Designing a minibinder against a NifU-like protein

The target is a NifU-like protein from Planctomycetaceae, possibly one domain of a longer chain; relatives of this family help assemble iron-sulfur clusters.

Target sequence: MGRFSDVLMDHFTYPRNSGALEAPDRVGLAGSPGQGPFMSLHLRLEGRTVAAARFQTYGCGASIAAGSMLTEMVVGRTVDECRALTAERLSEALEGFPPDKLHCPVLAVAALHRALEGDA

The binder is a 63-residue minibinder made of three helices.

Starting binder sequence: QSIKKEILEEFMSSDLSFEENLEKLKKKYEEVKSDGGGDDEKIKFYQKLIKVLEKQLEEFKKR

Folding the sequences together gives this model.
């Protein structure tokens, strides 16, 4: 009957790491601001490890859940591990998205990969 | 529980814009509240969802 898992609904209702960092080391932007779903991801790094992550999204509740889970998955991980993260793995962590919402984990992972572009 | 899931399913399935969804939630909240002896659990749940969306909207407007 339900189209969204309990874990996905929890991450929407109680988002982790929403907001912004004051002085992020990396920023990734994905989507089309003003035209549809959009996500901003801020990362703070300590060496090659993600020390903190914050997200903002302008979209549906599923995009909020995607950002929430994504930030939980990346804190404590290396940059290389985060570059290997896929929308499929994010979707699996939230126990699946309905077919019409599959763009939500894609958006979140795109923001992550853009935040990690380059070695700056 | 079942009511919370139904509310979430309707909201999360929507293709409405962010502001349209927030306005819809506020209208639903006022309808439930104005029914006088409405379900307190349902009222609190609508309040929670409104706060989630308002936080995201506020963060975008600061950009």
């Amino acid at each position: 009957m339900g189209r969204f898992s309990d874990v996905l609904m929890d991450h929407f209702t109680y988002p982790r790491n929403s907001g912004a960092l004051e002085a992020p080391d990396r920023v990734g932007l994905a989507g089309s601001p003003g035209q549809g779903p959009f996500m901003s991801l801020h990362l703070r790094l300590e060496g090659r490890t993600v020390a903190a992550a914050r997200f903002q999204t302008y979209g549906c509740g599923a995009s909020i859940a995607a950002g929430s889970m994504l930030t939980e998955m990346v804190v404590g991980r290396t940059v290389d591990e985060c570059r290997a993260l896929t929308a499929e793995r994010l979707s699996e962590a939230l126990e699946g998205f309905p077919p019409d919402k599959l763009h939500c984990p894609v958006l979140a992972v795109a923001a992550l990969h853009r935040a990690l572009e380059g070695d700056a | 529980q079942s009511i919370k899931k139904e509310i979430l399913e309707e909201f999360m399935s929507s293709d409405l814009s962010f502001e349209e969804n927030l306005e819809k939630l506020k209208k639903k909240y006022e309808e439930v509240k104005s029914d006088g002896g409405g379900d307190d659990e349902k009222i609190k749940f609508y309040q929670k969802l409104i706060k989630v969306l308002e936080k995201q909207l506020e963060e975008f407007k600061k950009r």

Nothing here has been measured in a lab: structures are modelled, and each effect is called from how a structure prediction model rates the interface. Whether any of these designs really binds is unknown.

The target site mixes greasy and polar surface. One helix offers Leu8, Met9 and Phe12, with Phe4 in the loop before it. Strand residues Phe38 and Tyr58 add aromatic surface, and Ile64 lies on another helix. Arg3, Asp6 and Lys101 bring charge, while Ser18 and Gln56 offer polar groups.

In the starting model, the binder's helix 1 meets the Phe4 to Phe12 stretch, the start of helix 2 meets Tyr58, and helix 3 runs from Thr13 and Tyr14 to Phe38. Each trial below changes the best design so far, called the parent.

Trial 1. The mutation is E9S, on helix 1. In the parent, Glu9 packs against target Gly2, Arg3, Phe4 and Met9, and its side chain hydrogen-bonds to the backbone of Arg3 and Phe4. E9S is predicted to weaken binding, and the parent stays. The model gives no reliable placement for Ser9, so its contacts can't be read. Serine is shorter and uncharged, and probably cannot replace what glutamate does beside Arg3.

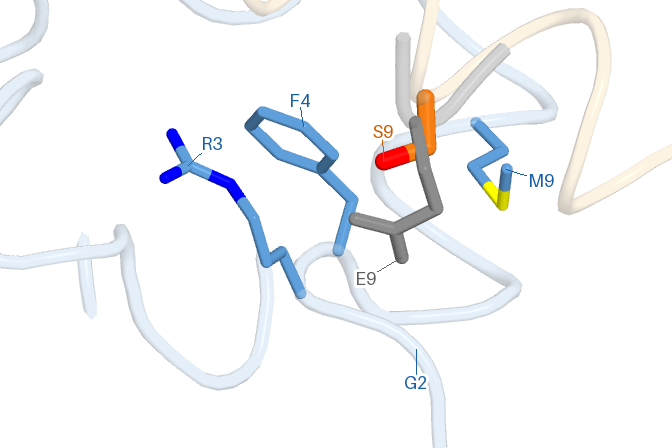
E9S in close-up, with the old side chain gray, the new one orange, and target Gly2, Arg3, Phe4 and Met9 blue. The close-ups each come from a single predicted structure, whose polar contacts are dashed; some don't hold up in repeat predictions, and the text doesn't count them.

Trial 2. Near the end of helix 1, the mutation S13W replaces a small residue that hydrogen-bonds to target Arg3. The modelled interface deteriorates, so Ser13 is kept. Again the new side chain has no trustworthy position. Tryptophan is far bulkier than serine, and the likeliest problem is lack of room.

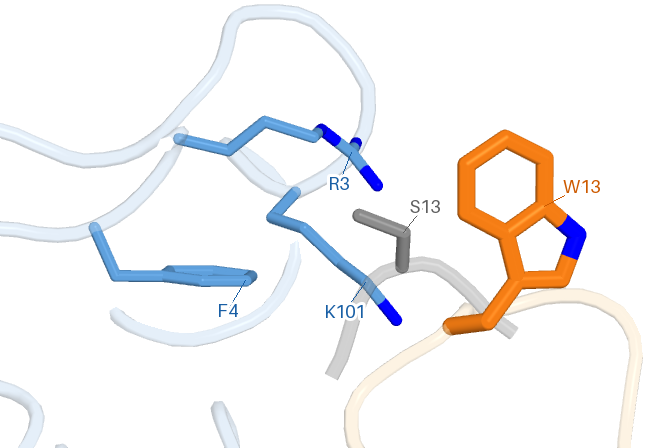
S13W in close-up, with target Arg3, Phe4 and Lys101.

Trial 3. The mutation K55M falls on helix 3, where Lys55 hydrogen-bonds to target Ser18. Predicted binding is about the same, and the parent is retained. Met55 makes no lasting contact with the target. Elsewhere, the binder's Gln56 now hydrogen-bonds to Ser18 and its Leu57 packs on Tyr58, while Glu59 loses a backbone hydrogen bond to the target's Gln56. These gains and losses may roughly cancel.

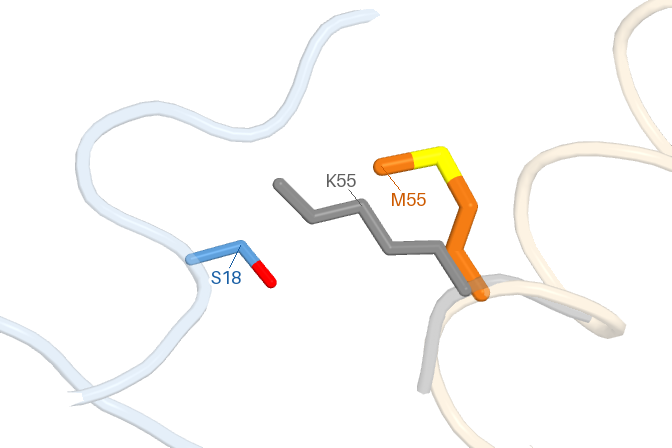
K55M in close-up, with target Ser18.

Trial 4. Also on helix 3, L49H changes a leucine that packs against target Phe12. This variant is predicted to bind worse, and Leu49 remains. The model does not place His49 with any confidence. Histidine is more polar than leucine, which probably suits a greasy neighbour like Phe12 less well.

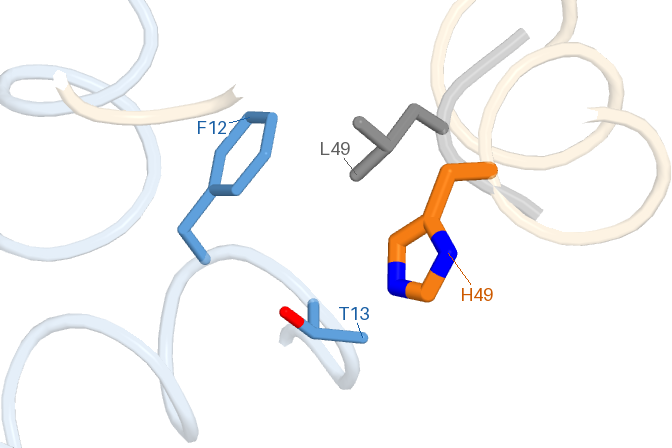
L49H in close-up, the variant laid onto the parent's pose, with target Phe12 and Thr13.

Trial 5. Two mutations arrive together, S14P/F18Q. Ser14, in the loop after helix 1, makes a backbone hydrogen bond to target Lys101; Phe18, at the start of helix 2, packs on Tyr58. The pair is predicted to weaken binding, and neither change is kept. Neither new residue is placed reliably. Proline's restricted backbone and glutamine's loss of aromatic surface are both plausible causes, but this trial cannot separate them.

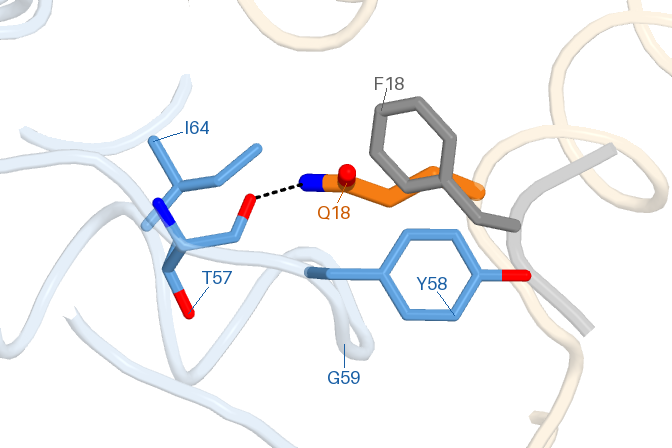
F18Q in close-up, with target Thr57, Tyr58, Gly59 and Ile64.

Trial 6. Helix 3 takes two mutations, L53V/E59Q. Leu53 only grazes target Phe12 and Ile64, whereas Glu59 packs on the target's Gln56 and makes a backbone hydrogen bond to it. The modelled interface improves, and both changes pass into the new parent. Val53 has no lasting contact; Gln59 still packs on the target's Gln56 and now hydrogen-bonds to it through its side chain. Elsewhere, the binder's Gln56 bonds to Ser18, Leu57 packs on Tyr58, and Arg63 bonds to the target's Gln56. A neutral side chain may suit position 59 better than a charged one, but the credit cannot be divided between the two mutations.

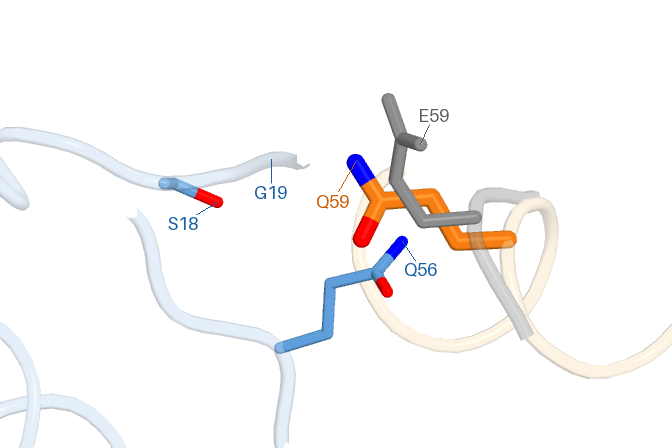
E59Q in close-up, with target Ser18, Gly19 and Gln56.

Trial 7. M12L swaps one greasy residue for another on helix 1. Met12 packs on target Phe4, Leu8, Phe12 and Ala62, and makes a backbone hydrogen bond to Lys101. The mutation is predicted to strengthen binding, so Leu12 joins the parent. It keeps all four packing partners and adds Gly61, although the bond to Lys101 disappears, as does Arg63's bond to the target's Gln56. Leucine's more compact shape may fit this greasy patch better.

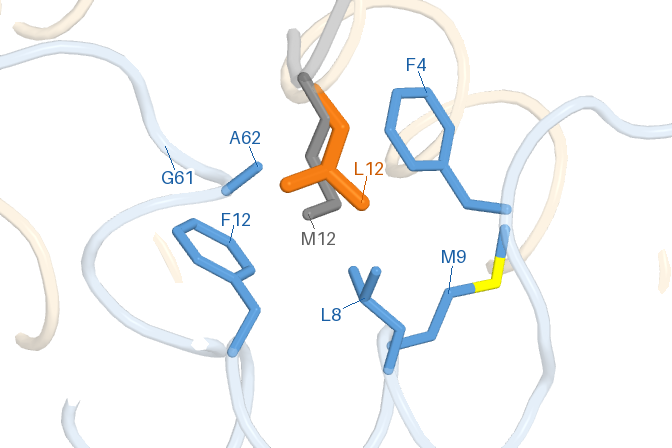
M12L in close-up, with target Phe4, Leu8, Met9, Phe12, Gly61 and Ala62.

Trial 8. Position 13 is changed again, this time by S13D. As before, Ser13 hydrogen-bonds to target Arg3. The variant is predicted to bind worse, and serine stays. Yet Asp13 does form a salt bridge with Arg3, and packs on Arg3 and Phe4. Meanwhile Glu9 loses its packing on Phe4 and its hydrogen bond to that residue's backbone. A second acid may disturb the contacts glutamate already makes here.

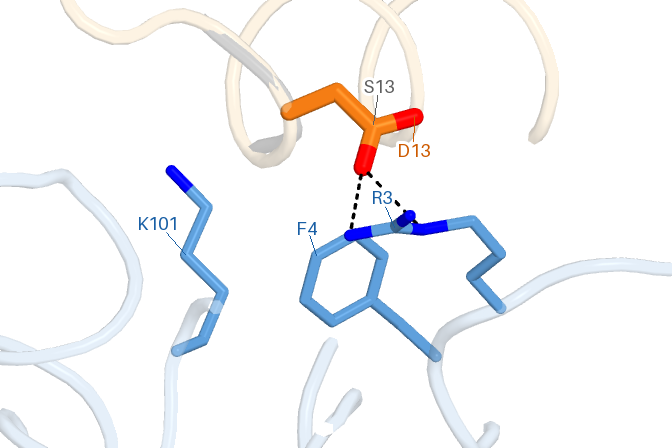
S13D in close-up, with target Arg3, Phe4 and Lys101.

Trial 9. On helix 3, Q59H replaces the glutamine now packing on the target's Gln56. No clear change is predicted, and Gln59 is retained. His59 packs on the same residue and hydrogen-bonds to it, while Leu49 loses its packing on Phe12. Both side chains are polar and can serve the same neighbour, which may be why they rank alike.

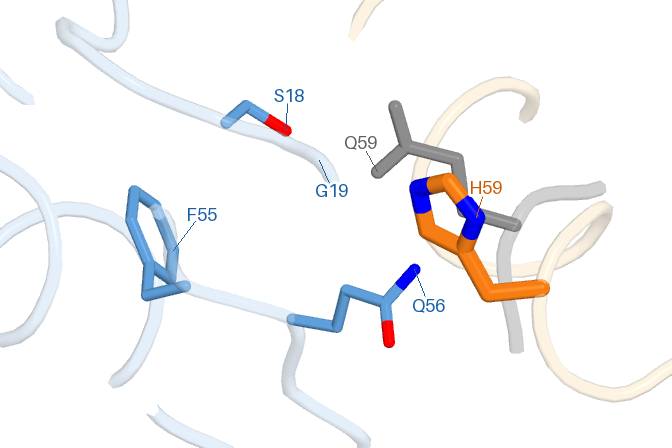
Q59H in close-up, with target Ser18, Gly19, Phe55 and Gln56.

Trial 10. K48R exchanges one basic residue for another near the start of the helix 3 contacts. In the parent, Lys48 packs on target Thr13 and Tyr14. With arginine, the modelled interface improves, and Arg48 is carried forward. It keeps both packing contacts and hydrogen-bonds to the backbone of Thr13; Lys55 also gains a bond to the backbone of Ser18. Arginine's larger, more versatile polar group may help it pack and bond at once.

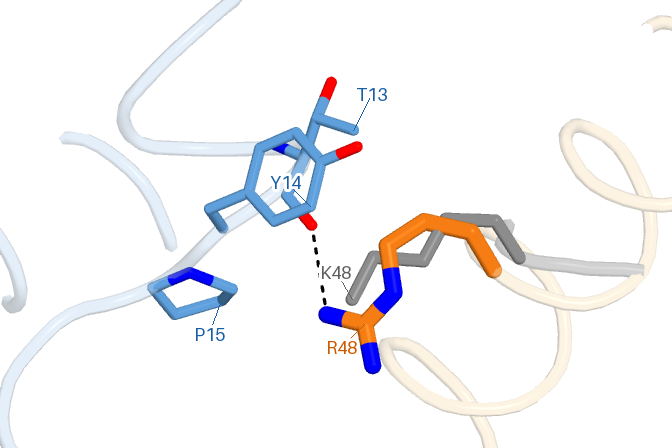
K48R in close-up, with target Thr13, Tyr14 and Pro15.

Trial 11. Position 59 comes up once more, with Q59N. Gln59 packs on the target's Gln56 and hydrogen-bonds to it. Predicted binding barely moves, and the parent is unchanged. Asn59 keeps the packing without the hydrogen bond. Its side chain is shorter, which may explain the lost bond, but that bond seems to count for little.

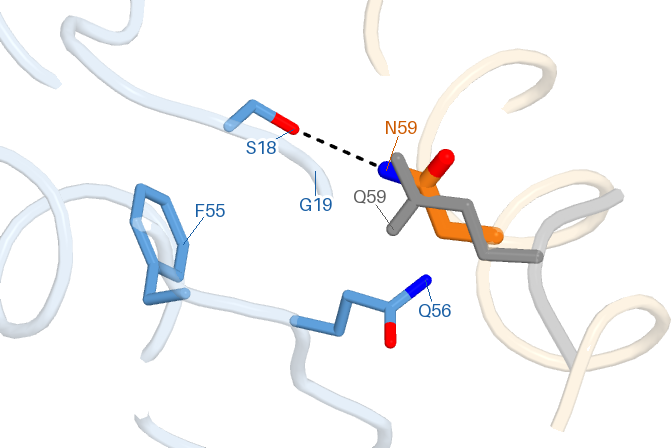
Q59N in close-up, with target Ser18, Gly19, Phe55 and Gln56.

Trial 12. S17N lies in the loop just before helix 2, where Ser17 has only marginal contact with target Tyr58. The result is level with the parent, which stays in place. Asn17 does pack on Tyr58, but neighbouring Phe18 gives up its contact with Gly61. One contact may simply offset the other.

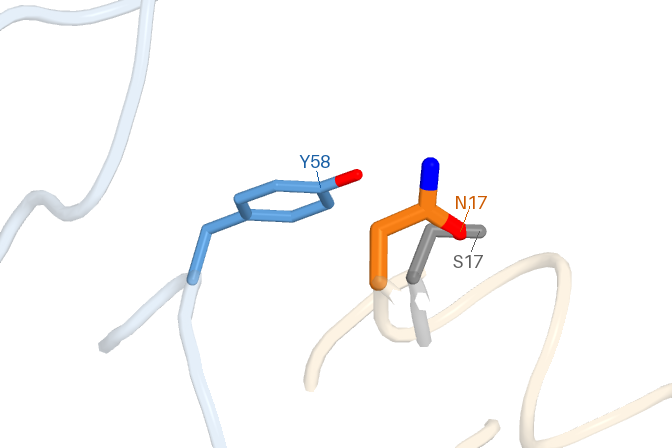
S17N in close-up, with target Tyr58.

Trial 13. F18T changes Phe18 on its own. This phenylalanine now packs on target Tyr58, Gly59, Cys60, Gly61 and Ile64. Binding is predicted to weaken, and Phe18 is kept. Thr18 holds on to Tyr58 and hydrogen-bonds to the backbone of Gly59, but its other packing goes. Phe11 also loses Phe12, and Glu19 loses both its packing on Tyr58 and its hydrogen bond to it. Threonine is probably too small to cover this surface.

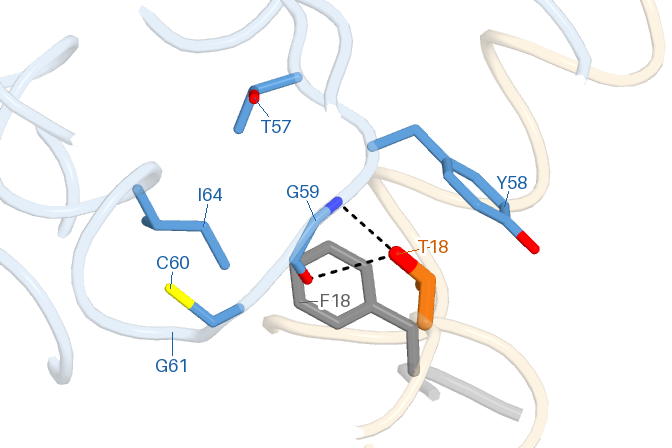
F18T in close-up, with target Thr57, Tyr58, Gly59, Cys60, Gly61 and Ile64.

Trial 14. Near the end of helix 3, F60V trims a phenylalanine that packs on target Phe38, Thr57 and Tyr58. The smaller residue is predicted to bind better, and Val60 enters the parent. It touches only Phe38, but Arg63 now packs on Phe38 and hydrogen-bonds to Ser40, and Gln59 bonds to Ser18. Less bulk at position 60 may leave room for these neighbours.

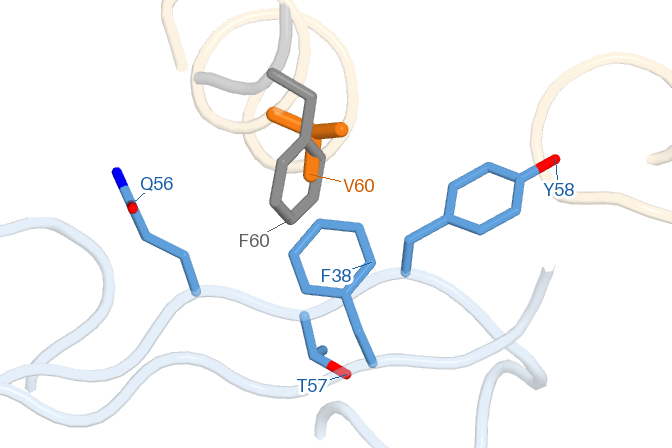
F60V in close-up, with target Phe38, Gln56, Thr57 and Tyr58.

Trial 15. S13D returns, now in a parent that also carries R48 and V60. Ser13 still hydrogen-bonds to target Arg3. Once more the modelled interface deteriorates, and serine remains. The contacts repeat the earlier pattern: Asp13 gains a salt bridge with Arg3 and packs on Arg3 and Phe4, while Glu9 loses its contacts with Phe4. Crowding two acids together remains a reasonable explanation.

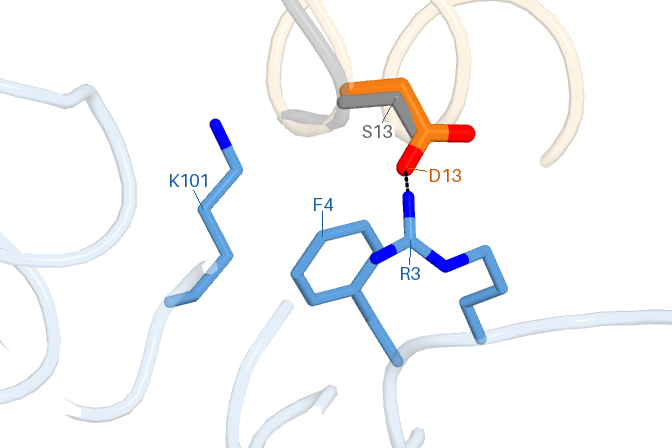
S13D in close-up in the later parent, with target Arg3, Phe4 and Lys101.

Trial 16. The mutations Q1S/N21M fall at the binder's first residue and on helix 2. Neither Gln1 nor Asn21 has a lasting contact with the target. Together they are predicted to strengthen binding, and both are adopted. Ser1 still touches nothing, Met21 merely brushes Gly61, and Val52 loses its packing on Phe12. The contacts do not explain the gain, nor can it be assigned to either mutation.

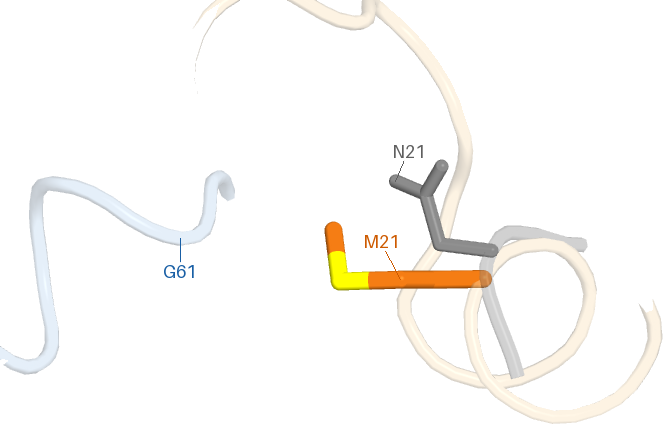
N21M in close-up, with target Gly61.

The best design overall is this last one, carrying Q1S, M12L, N21M, K48R, L53V, E59Q and F60V. It is predicted to bind far better than the starting design.

Final binder sequence: SSIKKEILEEFLSSDLSFEEMLEKLKKKYEEVKSDGGGDDEKIKFYQRLIKVVEKQLEQVKKR

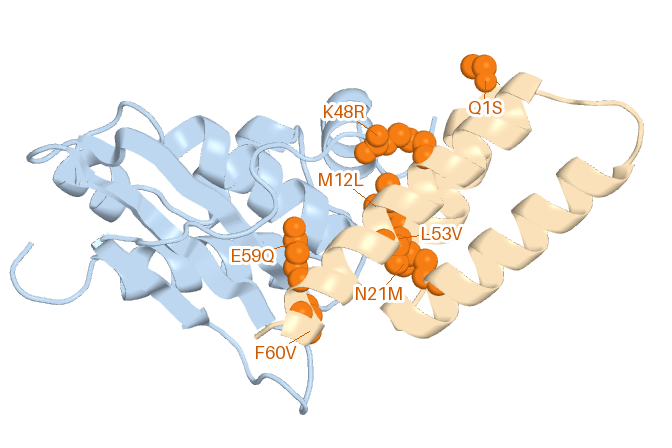
The whole final complex, with the target pale blue, the binder pale orange, and side chains that differ from the start shown as orange spheres.

What does this target want from a binder? On helix 1, the predictions favor an acid at position 9, facing Arg3 and Phe4, and a small serine at 13. Tryptophan fares worse there, and so does aspartate in two different parents, even with its salt bridge to Arg3. An added charge pair is no guarantee of a better interface. Position 12 calls for a compact greasy residue against Phe4, Leu8 and Phe12, with leucine preferred to methionine.

At the start of helix 2, position 18 wants a large aromatic side chain over Tyr58 and Ile64. Threonine is predicted to be worse, and glutamine fails too, though only alongside S14P, so proline at 14 remains unjudged on its own.

On helix 3, the predictions favor leucine over histidine at 49 beside Phe12, arginine over lysine at 48 beside Thr13 and Tyr14, and valine over phenylalanine at 60 near Phe38. Position 59 accepts glutamine, histidine or asparagine about equally; the move away from glutamate there came with L53V, so its own value is uncertain. Positions 17 and 55 tolerate the single changes tried. The main things to avoid are polar or undersized replacements at the greasy contacts, and extra bulk or charge at position 13.